Scientist: The target is an exonuclease from Bacillota, possibly a single domain of it: MVEHRFLAIDFEIANRNMASACSVGIVVFEDGVLVEQFYHLIKPHPTLRRFDEDFIDIHHITPDDVADACEFDALWPSLKPYFEDTYCVAHNAAFDAKVLVSLMNLYDLEDRAFYFVDTVKLSRKVFRFLPNHKLNTVAQALQLNLDHHHALSDSIAAASIVNQLMVLASEFEVKSLCETLGVGIERYVTWE

The starting binder is: DDELERLVRDAMERFDGMLGWPQRLRAAVLTAYLRAEDPSLAGRESELTAAFYRIAEQEERER

Predicted complex (target, then binder):
Amino acid sequence: MVEHRFLAIDFEIANRNMASACSVGIVVFEDGVLVEQFYHLIKPHPTLRRFDEDFIDIHHITPDDVADACEFDALWPSLKPYFEDTYCVAHNAAFDAKVLVSLMNLYDLEDRAFYFVDTVKLSRKVFRFLPNHKLNTVAQALQLNLDHHHALSDSIAAASIVNQLMVLASEFEVKSLCETLGVGIERYVTWE
Amino acid sequence: DDELERLVRDAMERFDGMLGWPQRLRAAVLTAYLRAEDPSLAGRESELTAAFYRIAEQEERER
């Protein structure tokens, strides 16, 4: 793993199929600094192009918005370098990890592992008294001032939570933070 | 000694599972807890943190 580096990832999906991704947002932190931001619309696989209205109500991405976007297999070569030797961070990490693995399997891209840290699990360990563990609630507990008018707001929020916990704990790597707090890093693998 | 120290001592007793955590993290969690329990403490985080460190220093000297 590259020391002092992690990425935060956030997917939106078109329907209940985990491979129906219609957008991806990634931010990269190195040495406590946001160094990279990526946002890409995704045209879902031809078999998964139905958009459920409930999901559109949440993320506001429509079939028209992705009509000219590439599919995930065309996007993956651009994303792949950011996942090399890097911990992934997500709020409710099982969701984003399953989306990612489902996409990798759907397009038969490569056999590999991803390592995820769940900011919900970190928050439940650290802030067990909170009424909920939504991103804004956890950010407020850490007194983080976050820009909510950003397409990458959820990825930035998740990354900022991890970074602030590392600062408070005097830890410089996601792995050592998780060891200090007794929170597991979750391994997700593609299957051939 | 003062009211803030009493509040912090009570909170430290409730959250004794954090004793092995780094002190800056403990202070941040305890002040977030106290602020959530009593919104009138908003804006007094520095005072709560100072009270935490005074109590934590006393604990170290009494060991």

Colleague: All the structures and binding changes here are computational predictions rather than measurements.

Scientist: After F15->L/P22->A/L25->I/R35->H, does the binder hold the target more or less avidly?

Colleague: Far less avidly, the prediction says. In the starting binder, F15 rests on the target's F129, P22 on A169 and T180, and L25 on L168, with a backbone hydrogen bond too. Binder R35 bonds to the backbone of target A141. The variant has no reliable placement, so no single swap can be blamed.

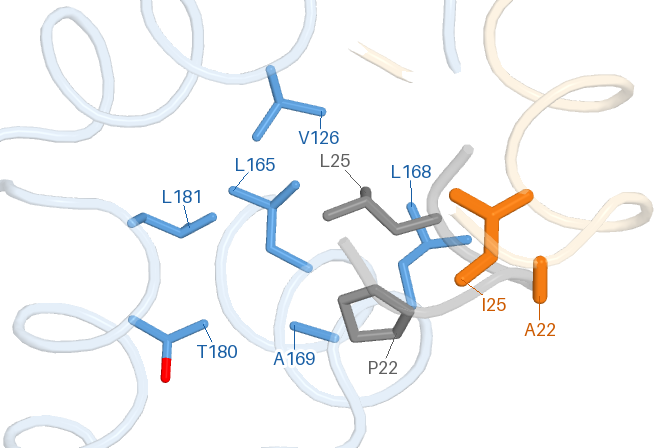
Binder swaps L25->I and P22->A near target L168, A169 and T180, with old side chains gray, new ones orange and target residues blue. Throughout, dashed lines are the polar contacts of just the one model drawn; the text counts only contacts that most of the models share.

Scientist: Tell me what F15->M/R24->F/A32->R/R35->Q does to affinity.

Colleague: Lowers it sharply in the model, with no convincing complex. Originally, binder R24 lies against target L168 and A32 against A141. Arginine may be too bulky for that alanine's place, though F15 and R35 are also gone.

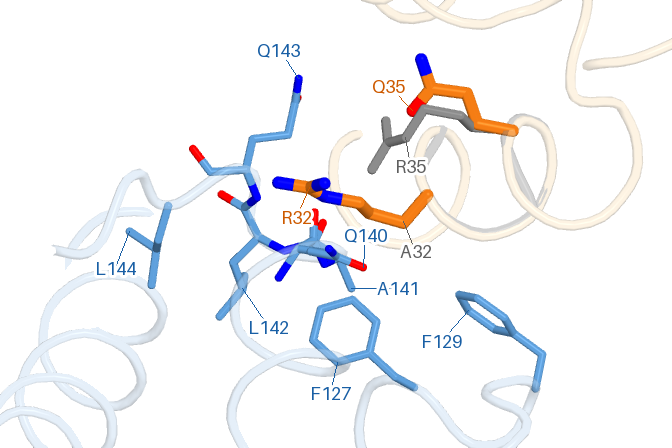
A32->R and R35->Q, overlaid on the earlier pose, near target F127, F129, A141 and Q143.

Scientist: Could you help me understand how F15->Y/A32->H/Y33->R/E45->D affects recognition?

Colleague: Predicted recognition suffers badly, and the binder's position is uncertain. Its F15 and Y33 both normally pack against target F129, so disturbing that aromatic cluster is a plausible cause. Binder E45 only grazes target Q143 to begin with.

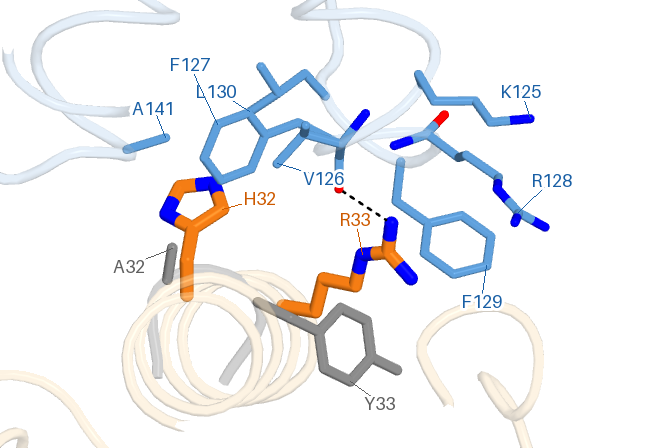
A32->H and Y33->R near target F127, F129 and A141.

Scientist: Assume D10->E/V29->I/Y53->F were introduced. Is binding predicted to drop?

Colleague: No, it's predicted to stay about level. Binder positions 10 and 53 are off the interface. V29 touches target V126 and F127, whereas I29 keeps V126 and the binder's A32 picks up F127. Binder R35 slips off target Q143. The starting design remains the parent sequence, the best so far, on which each round builds.

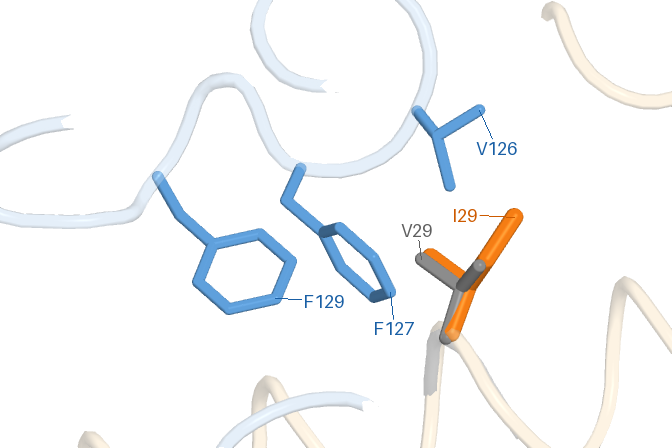
V29->I beside target V126, F127 and F129.

Scientist: Is the interaction likely to be reinforced by G17->W/V29->E/A32->D/E47->R?

Colleague: No, likely undermined severely, with no dependable pose. Binder G17 and E47 have no lasting contacts to lose, but V29 and A32 face the target's nonpolar V126, F127 and A141. Burying carboxylates there would strip away their water without offering a compensating charge, which may explain it.

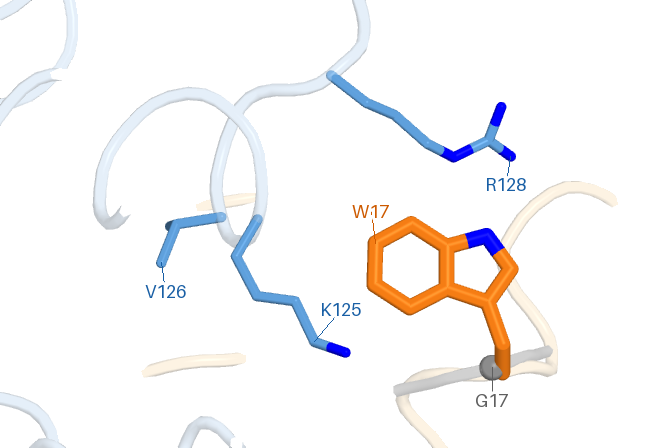
G17->W, overlaid on the earlier pose, near target K125, V126 and R128.

Scientist: Does R14->D/A32->G/R35->K do anything to binding at all?

Colleague: Yes, it's expected to weaken it greatly, and no clear pose emerges. Binder R14 only brushes target R128 in the parent sequence. Glycine removes the methyl group facing target A141 and can loosen a helix, while lysine may not reproduce R35's hydrogen bond.

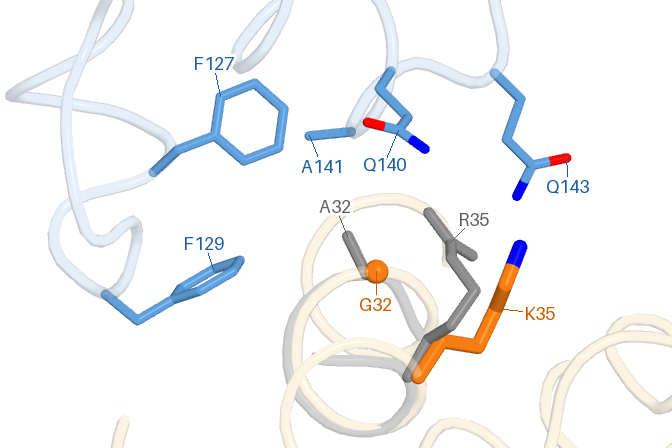
R35->K and A32->G near target Q140, A141 and Q143.

Scientist: After G17->D/V29->I/T31->V, is binding more or less avid?

Colleague: More avid, going by the prediction, and this becomes the parent sequence. Where glycine made no steady contact, the binder's loop residue D17 forms a salt bridge with target R128. I29 and A32 share target V126 and F127 as in round four, and V31 stays off the interface. Since V29->I appeared in that neutral round, the new charge pair is the likeliest contributor, though it isn't isolated.

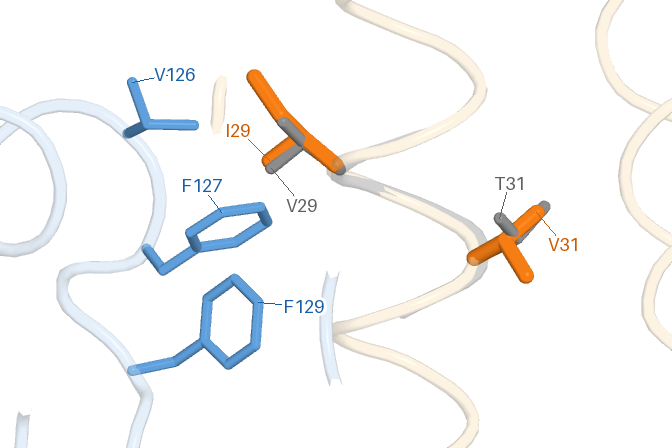
V29->I and T31->V near target V126, F127 and F129.

Scientist: Tell me what D17->N/Y33->F/R35->K does to affinity.

Colleague: Lowers the predicted affinity. Binder N17 is uncharged and gives up the salt bridge to target R128. K35 loses the hydrogen bond that R35 makes in this parent sequence, to the backbone of target Q140. F33 still packs on target F129, so I suspect the polar losses.

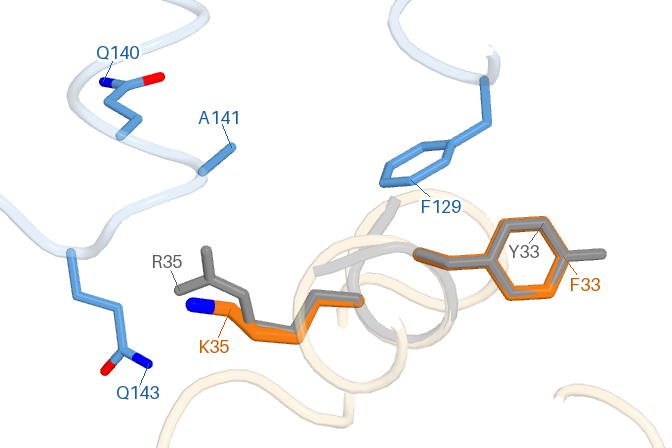
R35->K and Y33->F near target F129, Q140 and A141.

Scientist: I wonder how F15->Y/A32->L/R35->Y/A36->F affects recognition.

Colleague: Recognition suffers in the model. Binder F36 adds target L130 to the F129 contact alanine had, and I29 gains F127. But Y15 leaves target F129, L32 leaves A141, and Y35 drops the bond to Q140. The extra nonpolar bulk apparently doesn't repay those losses.

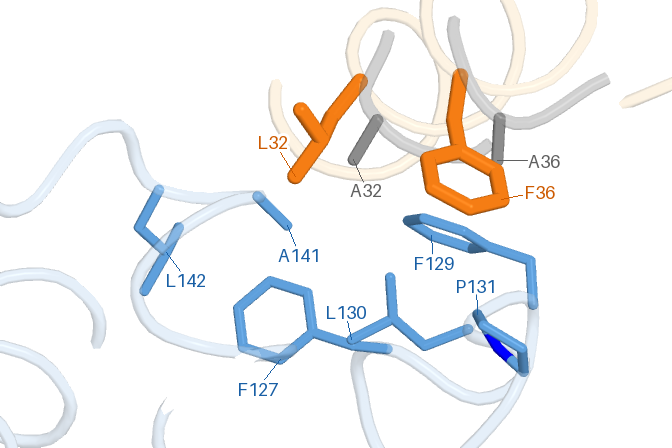
A32->L and A36->F near target F127, F129, L130 and A141.

Scientist: Suppose we introduce M18->L/A27->G/R44->Y/E45->T. Is binding predicted to drop?

Colleague: No, it's predicted to hold roughly steady, and the parent sequence stays. Binder M18 only skims target K125, V126 and R128, and leucine makes no steady contact. Positions 27 and 44 remain off the interface, and 45 still grazes target Q143. Binder W21 loses target V126 without evident cost.

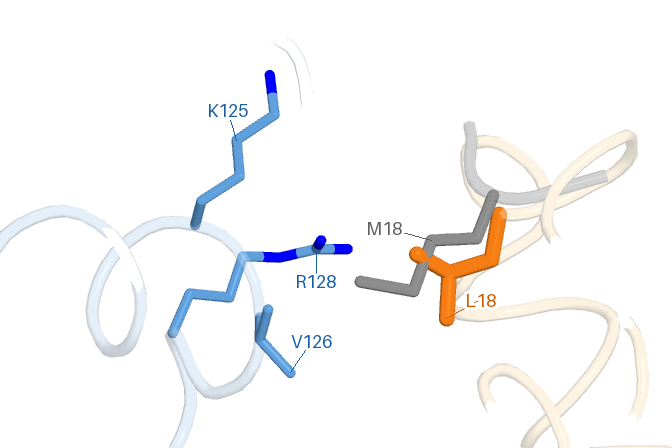
M18->L near target K125, V126 and R128.

Scientist: Is the interaction likely to be reinforced by M18->Y/L19->R/A36->H/G43->P?

Colleague: Yes, likely reinforced, giving a new parent sequence. Binder Y18 hydrogen-bonds to the backbone of target K125 and V126 and packs against R128. Tyrosine offers a ring and a hydroxyl, which methionine and leucine lack. H36 keeps target F129 and adds P131, although binder A32 loosens from F127, F129 and A141. R19 and P43 make no steady contact. Y18 and H36 plausibly help, but their shares can't be separated.

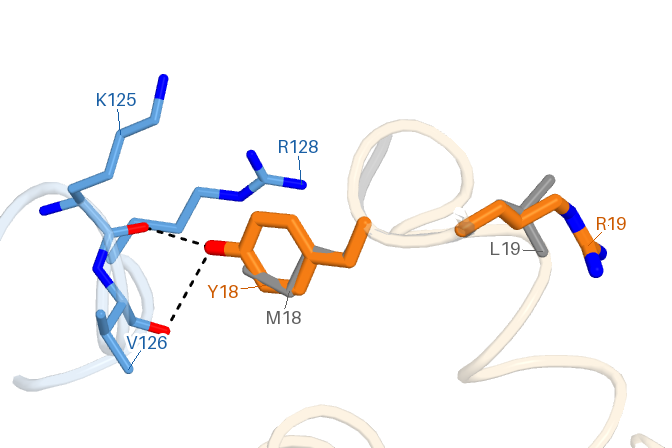
M18->Y and L19->R near target K125, V126 and R128.

Scientist: Does F15->Y/Y18->R/A28->G do anything to binding?

Colleague: Yes, it weakens predicted binding a great deal. Binder R18 loses tyrosine's hydrogen bonds and packing, and brings positive charge near the target's K125 and R128. G28 gives up alanine's contact with target L168. Y15 keeps both target R128 and F129, so the contacts point to the other swaps.

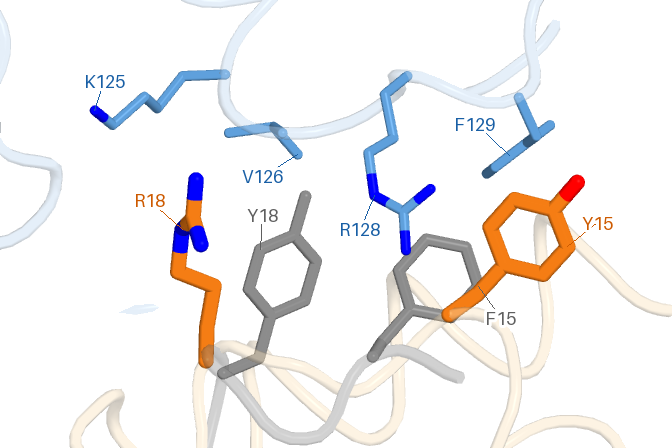
F15->Y and Y18->R near target K125, V126, R128 and F129.

Scientist: After F15->W/W21->Q/L25->V/E45->A, does the binder bind more or less avidly?

Colleague: Much less avidly, it seems from the model, and the pose shifts. Binder W21 spans target K125, V126 and L181 and bonds to T180's backbone, while Q21 merely grazes R128. V25 moves from target L168 and A169 to T180 and L181, W15 loses R128, and A45 lacks the hydrogen bond E45 now makes to Q143. Binder R24 finds target S170 and E171, but D17's salt bridge and Y18's backbone bonds vanish. W21 and L25 may be what holds the binder in register.

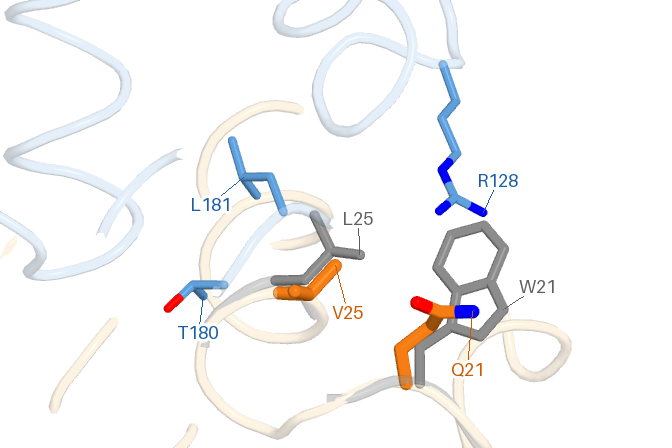
L25->V and W21->Q, with the old binder overlaid on the new pose, near target R128, T180 and L181.

Scientist: Tell me what F15->Y/R24->G/E37->L/E45->T does to affinity.

Colleague: Lowers it, as computed. Binder Y15 loses target R128 and hardly reaches F129, G24 has no side chain to lay on L168, and T45 loses the bond to Q143. Position 37 stays off the interface. Binder Y18 gains a hydrogen bond to target R128, apparently not enough to compensate.

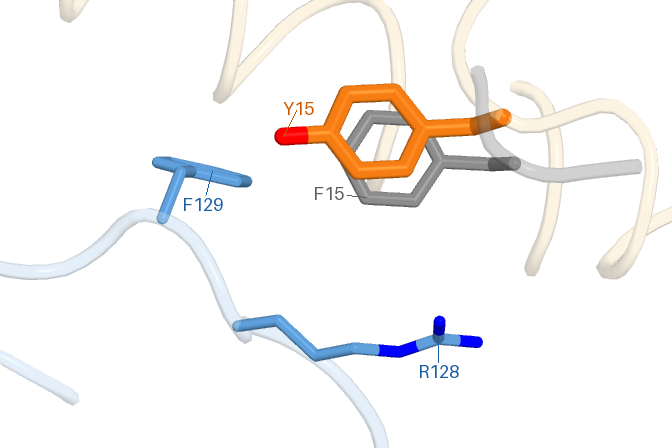
F15->Y beside target R128 and F129.

Scientist: Could you explain the effect of R14->F/R24->H/Y33->M on recognition?

Colleague: Modelled recognition suffers greatly. Yet binder F14 keeps arginine's backbone hydrogen bond to target R128, H24 still meets L168, and M33 still meets F129. The contacts don't explain this drop.

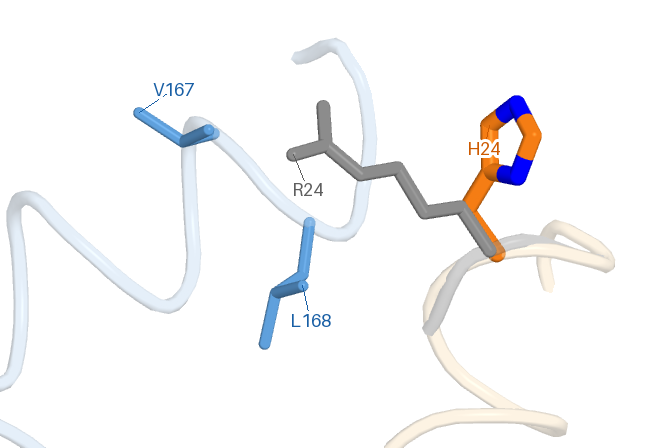
R24->H beside target V167 and L168.

Scientist: Assume R14->Y/Y18->A/A32->D were introduced. Is binding predicted to drop?

Colleague: Yes, predicted to drop steeply, with no trustworthy pose. Alanine can't supply binder Y18's hydrogen bonds or ring, and D32 would put a charge near the target's nonpolar F127, F129 and A141. Either could matter, as could replacing binder R14.

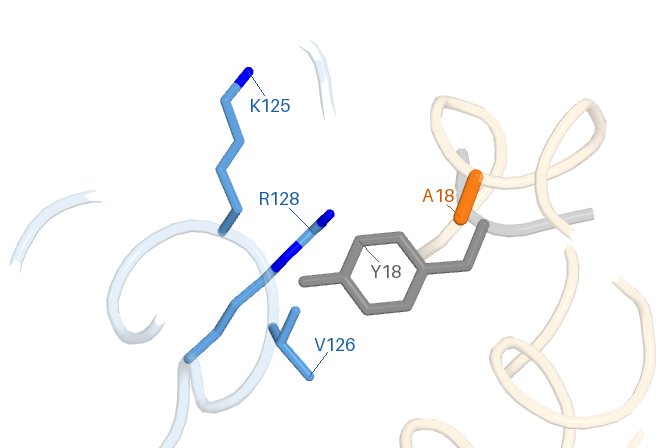
Y18->A near target K125, V126 and R128.

Scientist: Which design comes out best overall?

Colleague: The one from round eleven, predicted to bind far better than the start, with a confidently modelled interface. It carries G17->D/M18->Y/L19->R/V29->I/T31->V/A36->H/G43->P.

Its sequence is: DDELERLVRDAMERFDDYRGWPQRLRAAILVAYLRHEDPSLAPRESELTAAFYRIAEQEERER

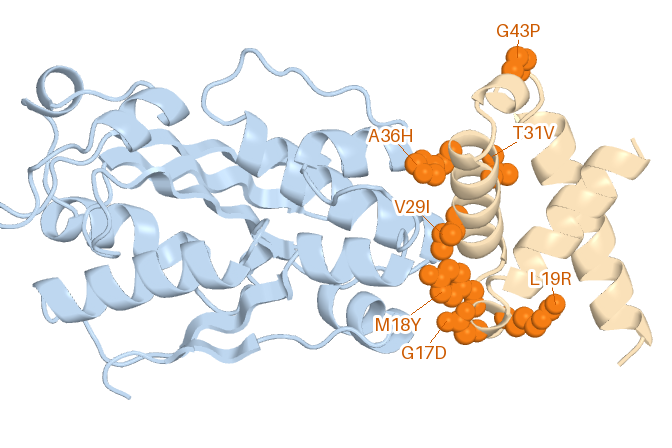
The whole final complex, with the target pale blue, the binder pale orange and side chains that differ from the start as orange spheres.

Scientist: What does this target want from a binder?

Colleague: The predictions favor a binder loop that engages target K125 through F129: phenylalanine at 15 against R128 and F129, an acid at 17 pairing with R128, and tyrosine at 18 bonding to the backbone. Tryptophan at 21 links that stretch to target T180 and L181.

Binder P22, the long stem of R24, L25 and A28 cover the patch around target L168 and A169. Farther along the binder's helix, the favored residues are valine or isoleucine at 29 against target V126, alanine at 32, and rings at 33 and 36 against F129. Binder R35 and E45 add hydrogen bonds to the target's A141 backbone and Q143.

The predictions argue against charge at binder positions 29 and 32, shrinking 18, 21, 24 or 28, and replacing F15 or R35. Because the swaps come in groups, each of these preferences is an inference.